# Designing a nanobody against a HicA family toxin

The target is a type II toxin-antitoxin system HicA family toxin from Methanosarcinaceae.

Target sequence: MRYKCREIEHALKKKGFVEIRSHNHKKFYFQNRSGRFPIKTITSHSNPEYSGILLSQLIHQLHLSPEQFHDLIQCPLSKEKLEEIYVSKFSK

Starting nanobody (numbered sequentially, like the target): QVQLVESGGGLVQPGGRLRLSCAASGFTFSRLLLQWYRQSPGTERELVAAISRSGNGTDYGDSVKGRFTISRDNAKTTVYLEMNSLKPEDTATYYCSALDDDDEYWGRGTQVTVSS

Computed backbone of the complex, before any changes:
């Protein structure tokens, strides 16, 4: 699996992540109207494509399977479905 | 406070070898994904090599694959880049980078110059 950094960033923003930009990287946090989730990842300004161990770490930080991550990028995984996944994993 | 300090850069002939070191302090080192990047003047910074937290996974940029080796020593809290068969195109400032769960950290870099 290989994804462009801009492709990942676009999908995260579209699916409900909040972006905070730093000098060398961007941080992405998931939140909804009920509050925070312990779900965050970063993307580097220095890494135009993600594959291998860098991609695996990013997917792990998002608490998704590789298949769910693919669906997030390719749009079958909607913002509403993503929220349902995260509520199921982290709500209490 | 956290710190990454690169060393081992220098001037070397084409075909030569160098070993870069990056000493990490203030981290829980075993939780870091470690990377080497490089940048020449007028170019974008590019990934050279990365090594997983466990040390079992490595990735390399296409231009250095087969010539460079990344490794880590958790006891010394140090990541290494062994550079063999060096070419003038490898001339750059080499940066150590560490990625934990929250942030990305950078060293100040070490210069490598490959010239006859």
């Amino acid at each position: 699996m290989r994804y462009k950094c801009r492709e990942i960033e676009h999908a995260l923003k579209k699916k409900g992540f909040v972006e905070i930009r730093s000098h060398n990287h961007k941080k992405f946090y998931f939140q909804n109207r009920s509050g925070r989730f312990p779900i965050k990842t970063i993307t580097s300004h220095s890494n135009p494509e993600y594959s291998g161990i860098l991609l695996s770490q990013l997917i792990h930080q998002l608490h998704l399977s590789p298949e769910q991550f693919h669906d997030l990028i390719q749009c079958p995984l909607s913002k509403e479905k993503l929220e349902e996944i995260y509520v199921s994993k982290f709500s209490k | 406070q956290v710190q990454l300090v690169e060393s081992g850069g220098g001037l070397v002939q084409p075909g030569g070898r160098l070993r870069l070191s990056c000493a990490a302090s203030g981290f829980t080192f075993s939780r870091l994904l470690l990377q080497w990047y490089r940048q020449s003047p007028g170019t974008e910074r590019e990934l050279v090599a990365a090594i997983s937290r466990s040390g079992n996974g490595t990735d390399y940029g296409d231009s250095v694959k087969g010539r460079f080796t990344i490794s880590r020593d958790n006891a010394k809290t140090t990541v290494y880049l062994e550079m063999n068969s060096l070419k003038p195109e490898d001339t750059a400032t080499y940066y150590c980078s560490a990625l934990d769960d929250d942030d990305e950290y950078w060293g100040r870099g070490t210069q490598v110059t490959v010239s006859s």

All complexes here are computer models, and the binding outcomes are predictions drawn from them, not measurements.

1. The first candidate carries Ser52Tyr, Asp103Ala and Glu104Asp, and it ranks far lower than the starting design, our current lead. In the lead, Asp103 forms a salt bridge with target Lys27, while Glu104 rests against target His25 and hydrogen bonds to Ser44. Alanine cannot make that bridge, and the shorter aspartate may not reach the serine. The candidate has no reliable modeled pose, so these explanations are inferences.

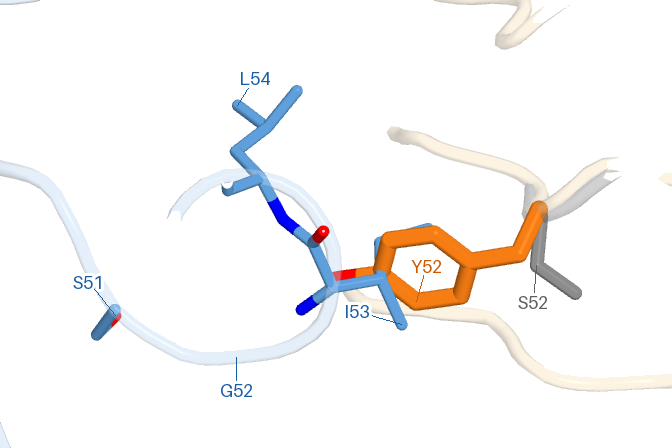
Ser52Tyr overlaid on the lead's pose near target Gly52 and Ile53, with the old side chain gray, the new one orange and target residues blue. The close-ups each come from a single predicted structure, whose polar contacts are dashed; the text follows the consensus of the predictions, so the two can differ.

2. With Leu33Tyr, Arg53His and Leu99Val, predicted binding is greatly reduced. The lead's Leu33, in CDR1, sits against Ile53, Leu54 and Gln57 of a target helix, and its Leu99, in CDR3, meets target Ile42. Tyrosine could crowd the first patch while valine falls short of the second, though no dependable pose emerges to confirm either.

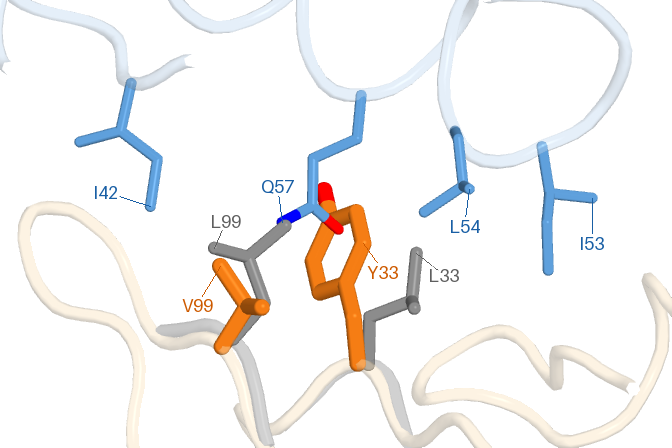
Leu33Tyr and Leu99Val overlaid on the lead's pose, with target Ile42, Ile53, Leu54 and Gln57.

3. Leu33Ser, Ile51Leu, Leu99His and Asp103Ser give a candidate that underperforms the lead in silico. Its placement is uncertain, but polar residues replace the two leucines that cover hydrophobic target side chains, and the charge paired with target Lys27 disappears. Any of these could matter, probably more than swapping the binder's Ile51, which only grazes the target.

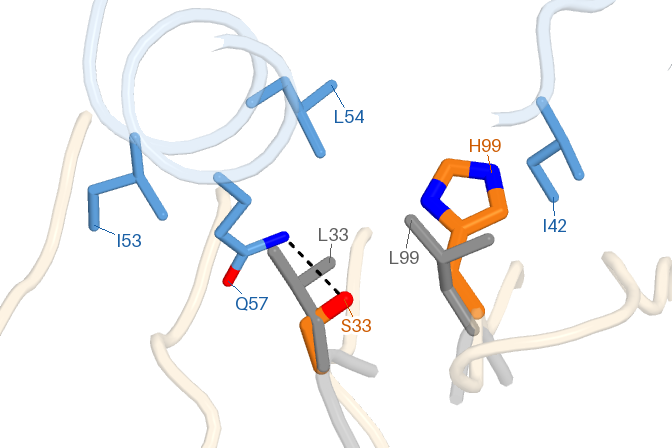
Leu33Ser and Leu99His beside target Ile42, Ile53, Leu54 and Gln57.

4. Combining Leu33Arg, Ala50Phe and Asp59Leu yields what is expected to be a much weaker binder. All three original residues contact target Ile53, and Asp59 also hydrogen bonds to its backbone, which a leucine side chain cannot do. Adding a charge and a bulky ring around the same isoleucine may compound the loss. The model settles on no clear arrangement.

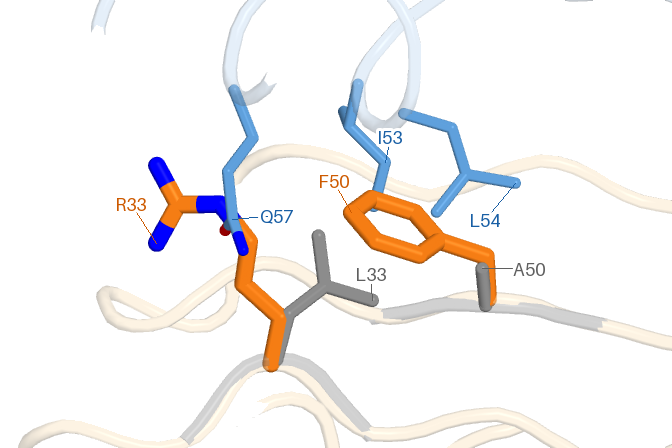
Leu33Arg and Ala50Phe overlaid on the lead's pose, with target Ile53, Leu54 and Gln57.

5. Next come Leu33Met, Ser52Arg, Arg53Tyr and Asp102Lys, which together rank far below the lead. The lead's Asp102 makes a salt bridge with target Lys40, so the mutation would put two positive charges side by side. Repulsion is plausible, but with four changes and no trustworthy pose it cannot be singled out.

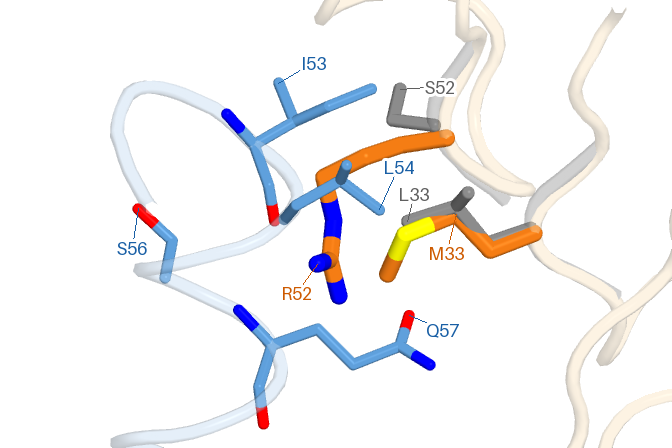
Leu33Met and Ser52Arg overlaid on the lead's pose, with target Ile53, Leu54, Ser56 and Gln57.

6. A candidate with Ser52Arg, Asp102Tyr and Asp103Gly underperforms badly in silico. It removes both CDR3 salt bridges, to Lys40 and Lys27 on the target's strands, and glycine may also loosen the loop. No convincing complex forms in the model, and the arginine, replacing a serine at the edge of target Ile53, could share the blame.

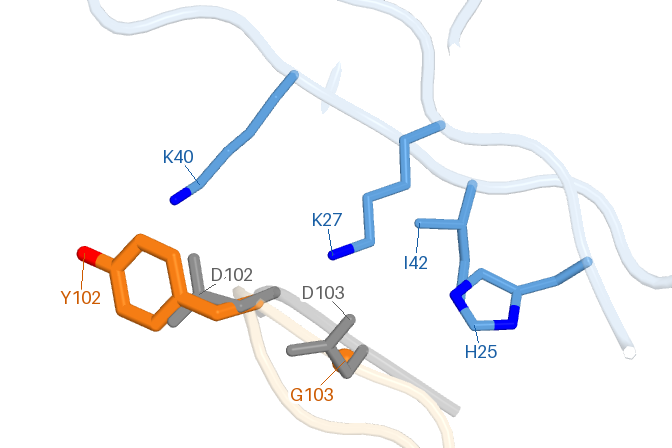
Asp102Tyr and Asp103Gly overlaid on the lead's pose, with target His25, Lys27, Lys40 and Ile42.

7. Predicted binding falls steeply with Ala50Thr, Asp59Leu and Asp101Leu. The lead's Asp101 only brushes target Lys40 and Gln61, whereas its Asp59 lies against target Gly52 and Ile53 and bonds to the latter's backbone. Losing that bond is a likely cost, as is crowding from threonine, although the new pose is unresolved.

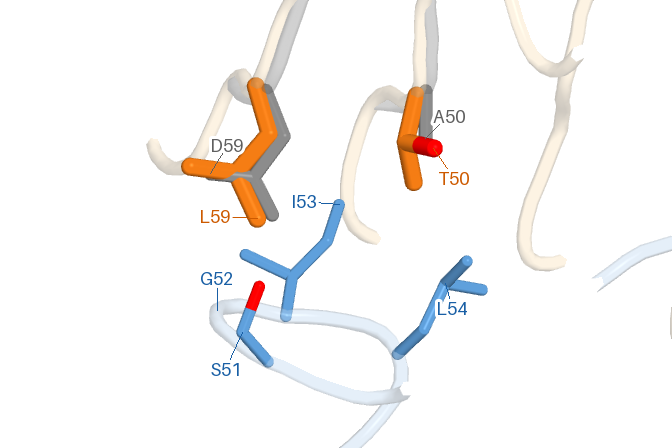
Asp59Leu and Ala50Thr overlaid on the lead's pose, with target Ser51, Gly52, Ile53 and Leu54.

8. The mutations Ile51Val, Asp100Leu and Asp103Ala produce a candidate that ranks much lower. The lead's Ile51 and Asp100 have little contact with the target, so the evident loss is the salt bridge from Asp103 to target Lys27. Without a reliable pose, a change in CDR3 shape remains just as possible.

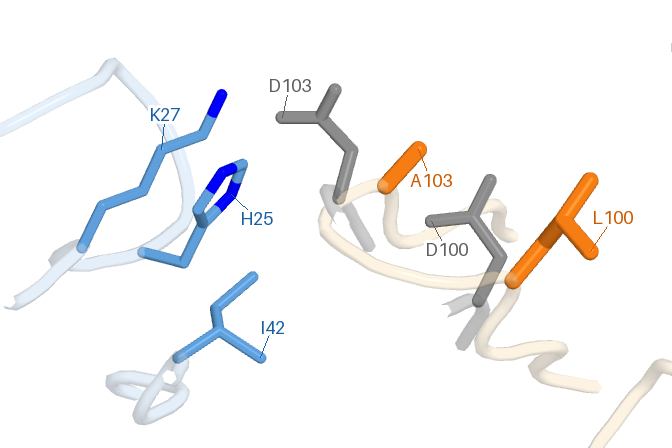
Asp103Ala and Asp100Leu with target His25, Lys27 and Ile42.

9. With Ile51Val, Arg53Pro and Gly57Arg in CDR2, predicted binding is essentially unchanged, and the lead stays. Valine skims target Ile53 as isoleucine did, and proline gives up faint contacts with target Gln57 and Gln61. The new Arg57 lies against target Ile53 and hydrogen bonds to Ser56, yet these extra contacts bring no net gain.

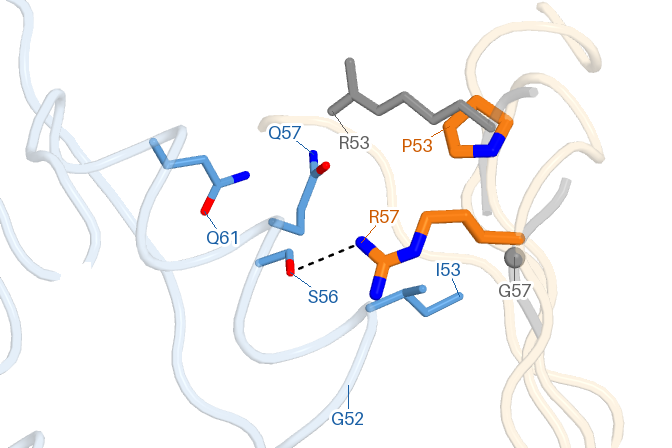
Gly57Arg and Arg53Pro with target Ile53, Ser56, Gln57 and Gln61.

10. Asp100Lys, on its own, is expected to make a far weaker binder, and it leaves the pose undetermined. The aspartate's slight contact with target Gln61 does not explain this. Perhaps it helps shape CDR3, or perhaps reversing its charge is costly near a lysine-bearing surface.

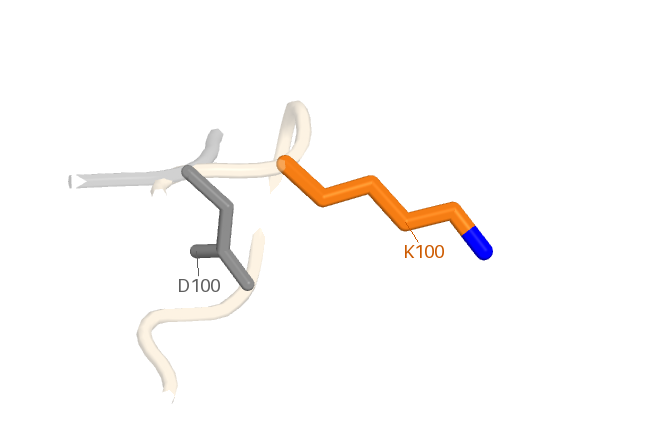
Asp100Lys, with no target residue close enough to be drawn.

11. The candidate with Arg53Pro, Ser54Lys and Glu104Trp outperforms the starting design in silico and becomes the current lead. Neither Pro53 nor Lys54 holds a steady target contact. Trp104 gives up glutamate's hydrogen bond to target Ser44 but spreads across target His25, Ile42, Thr43, Ser44, Asn47, Tyr50 and Leu54. A broad ring suits this partly hydrophobic surface and is the likeliest contributor, though it is not tested alone. In the binder's framework, Tyr37 moves from target Ser46 to a hydrogen bond with Asn47, and Leu47 meets target Leu54.

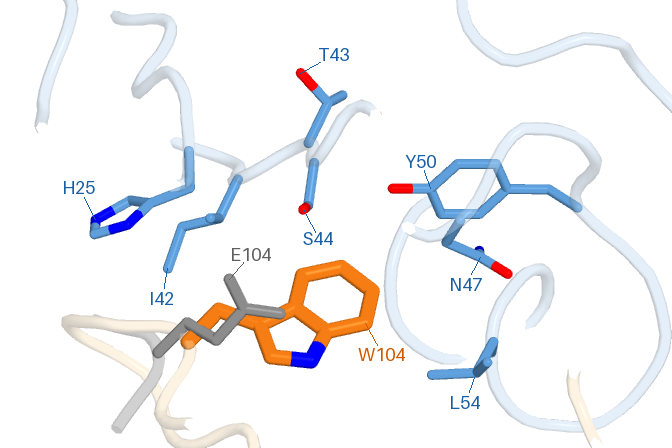
Glu104Trp among target His25, Ile42, Thr43, Ser44, Asn47, Tyr50 and Leu54.

12. Adding Ala50Gln, Gly57Ser and Asp59Pro sharply reduces predicted binding, and no credible pose remains. Proline cannot reproduce the aspartate's hydrogen bond to the backbone of target Ile53, and it may distort the binder's strand. Glutamine also brings a longer polar side chain to where alanine fitted against that isoleucine.

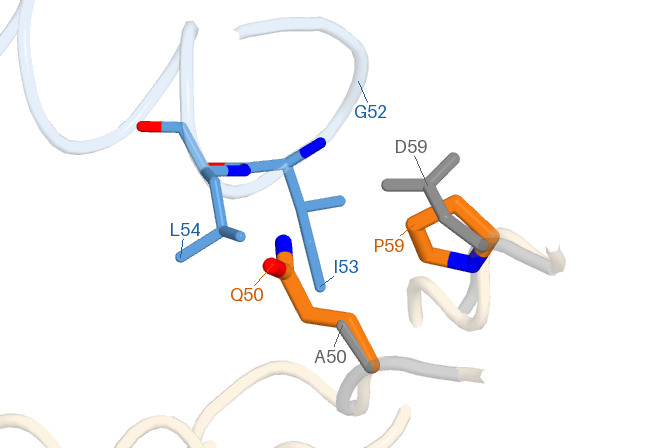
Asp59Pro and Ala50Gln overlaid on the lead's pose, with target Gly52, Ile53 and Leu54.

13. Ser30Arg, Arg31Leu, Gly57Arg and Asp103Asn together rank higher, and all four carry forward in a new lead. Binder positions 30 and 31 make no lasting target contact, while Arg57 settles against target Ile53. In the outgoing lead, Asp103 already touches and hydrogen bonds to target His25 instead of pairing with Lys27, and neutral asparagine keeps both interactions. Elsewhere, the binder's Glu44 reaches target Pro48, its Asp62 forms a salt bridge with target Arg2, and its Ala50 loses contact with Ile53. The gain cannot be assigned to one mutation.

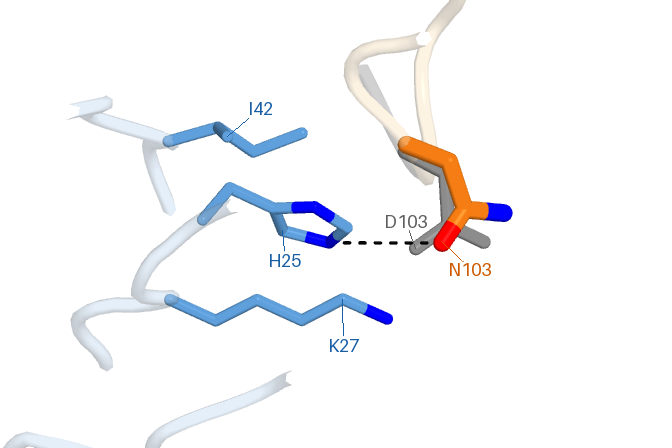
Asp103Asn with target His25, Lys27 and Ile42.

14. A candidate bearing Leu33Trp, Thr58Tyr, Asp59Leu and Leu99Gln is expected to be a much weaker binder. The lead's Thr58 and Leu99 are only marginally in contact, which points toward the other two changes. Tryptophan may be too large for the patch at target Ile53, Leu54 and Gln57, and Leu59 again forfeits the backbone hydrogen bond. The model offers no firm pose to check this.

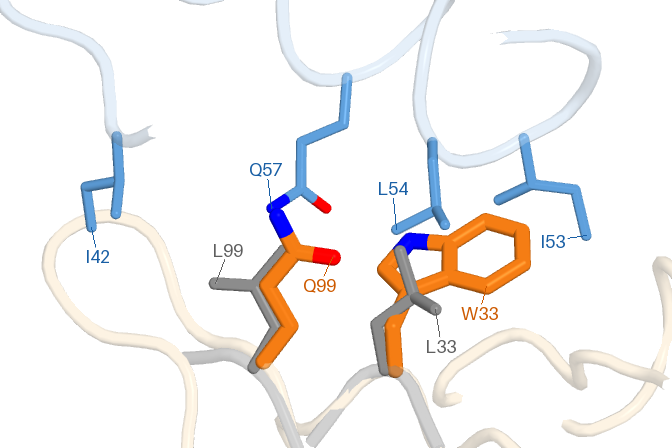
Leu33Trp and Leu99Gln overlaid on the lead's pose, with target Ile42, Ile53, Leu54 and Gln57.

15. With Leu33Ile alone, predicted binding is improved, and this candidate takes over as the lead. Isoleucine keeps the contacts with target Ile53 and Gln57 but drops the one with Leu54. The binder's Asp101 now hydrogen bonds to target Gln57 and makes a backbone hydrogen bond with Gln61, while its Arg45 meets target Ser46. Branching closer to the backbone, at the same size and hydrophobicity, may let the surrounding surfaces fit together better.

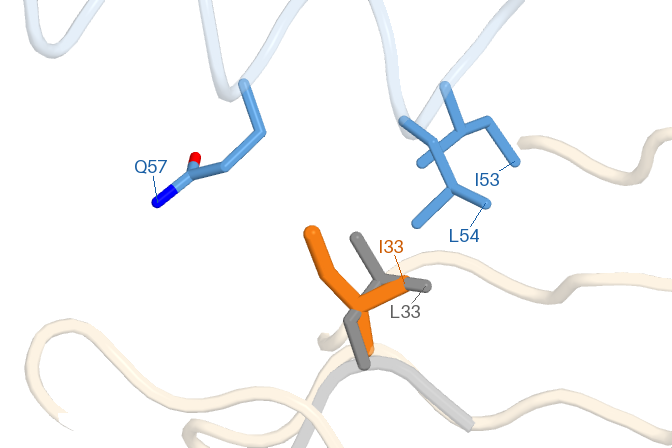
Leu33Ile against target Ile53, Leu54 and Gln57.

16. Gln35Lys, Ser52Tyr and Thr58Val put the next candidate far lower in the ranking, with no well-defined pose. The lead's Gln35 rests on target Leu54, a hydrophobic neighbor that could not compensate a buried lysine charge. Tyr52 also adds bulk where serine just skirts target Ile53, so crowding is another possibility.

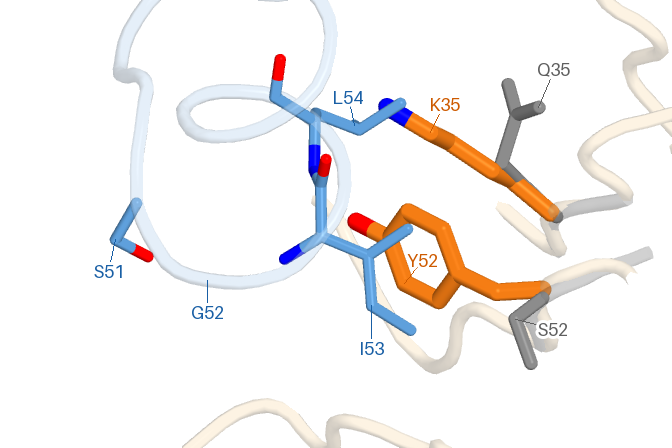
Ser52Tyr and Gln35Lys overlaid on the lead's pose, with target Ser51, Gly52, Ile53 and Leu54.

17. The combination of Ile33Ser, Ile51Phe, Asp59Tyr and Trp104Thr underperforms by a wide margin in silico. Threonine is too small to cover the surface that tryptophan spans, serine strips hydrophobic contact from target Ile53, and tyrosine replaces the aspartate bonded to that residue's backbone. The model cannot place the candidate reliably, and several losses probably add up.

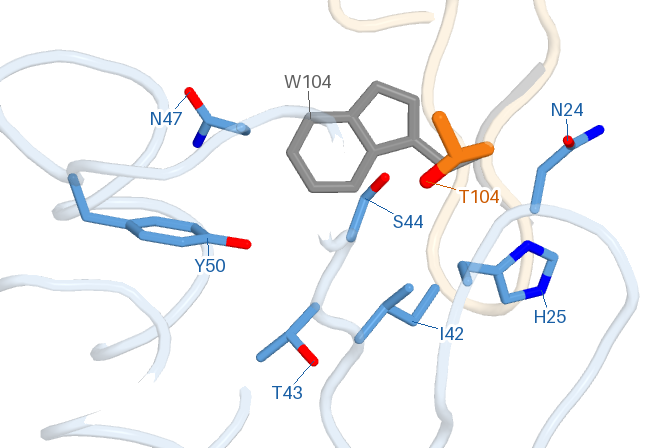
Trp104Thr overlaid on the lead's pose, with target His25, Ile42, Ser44, Asn47 and Tyr50.

The best design overall is candidate 15, which carries Ser30Arg, Arg31Leu, Leu33Ile, Arg53Pro, Ser54Lys, Gly57Arg, Asp103Asn and Glu104Trp. It ranks far higher than the starting nanobody, and its modeled interface is moderately confident.

Final sequence: QVQLVESGGGLVQPGGRLRLSCAASGFTFRLLILQWYRQSPGTERELVAAISPKGNRTDYGDSVKGRFTISRDNAKTTVYLEMNSLKPEDTATYYCSALDDDNWYWGRGTQVTVSS

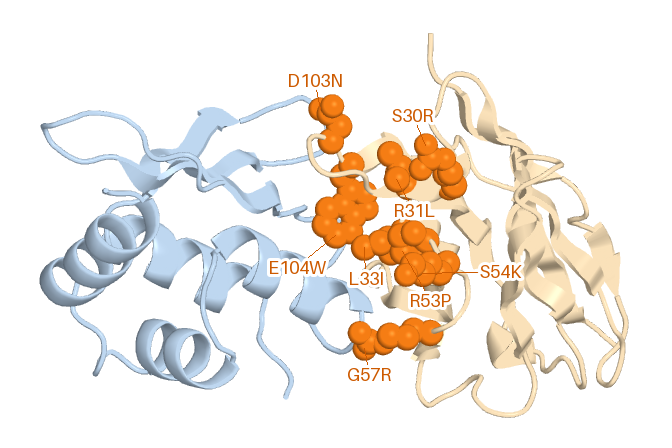
The final complex, with the target pale blue, the binder pale orange and side chains that differ from the start as orange spheres.

Along the target helix bearing Ile53, Leu54 and Gln57, the predictions favor a compact hydrophobic residue at binder position 33, with isoleucine ahead of leucine. They also favor keeping the binder's Asp59 for its bond to the Ile53 backbone. The binder's Arg57 adds contact with that isoleucine, and its Gln35 and Leu47 cover target Leu54.

In CDR3, the predictions favor tryptophan at 104 for the broad surface between target His25 and Tyr50. Ahead of it, the best design has Asp101 bonding to target Gln57 and Gln61, Asp102 pairing with target Lys40, and a hydrogen-bonding side chain at 103 for target His25, where no charge seems necessary. The framework helps too, with Tyr37, Arg45 and Trp106 meeting target loop residues Asn24, Ser46 and Asn47.

The clearest change to avoid is lysine at binder position 100. The predictions also disfavor candidates that replace Asp59 or Asp102, put bulky residues at 52, or make position 33 aromatic or polar, although those changes are only ever tested alongside others.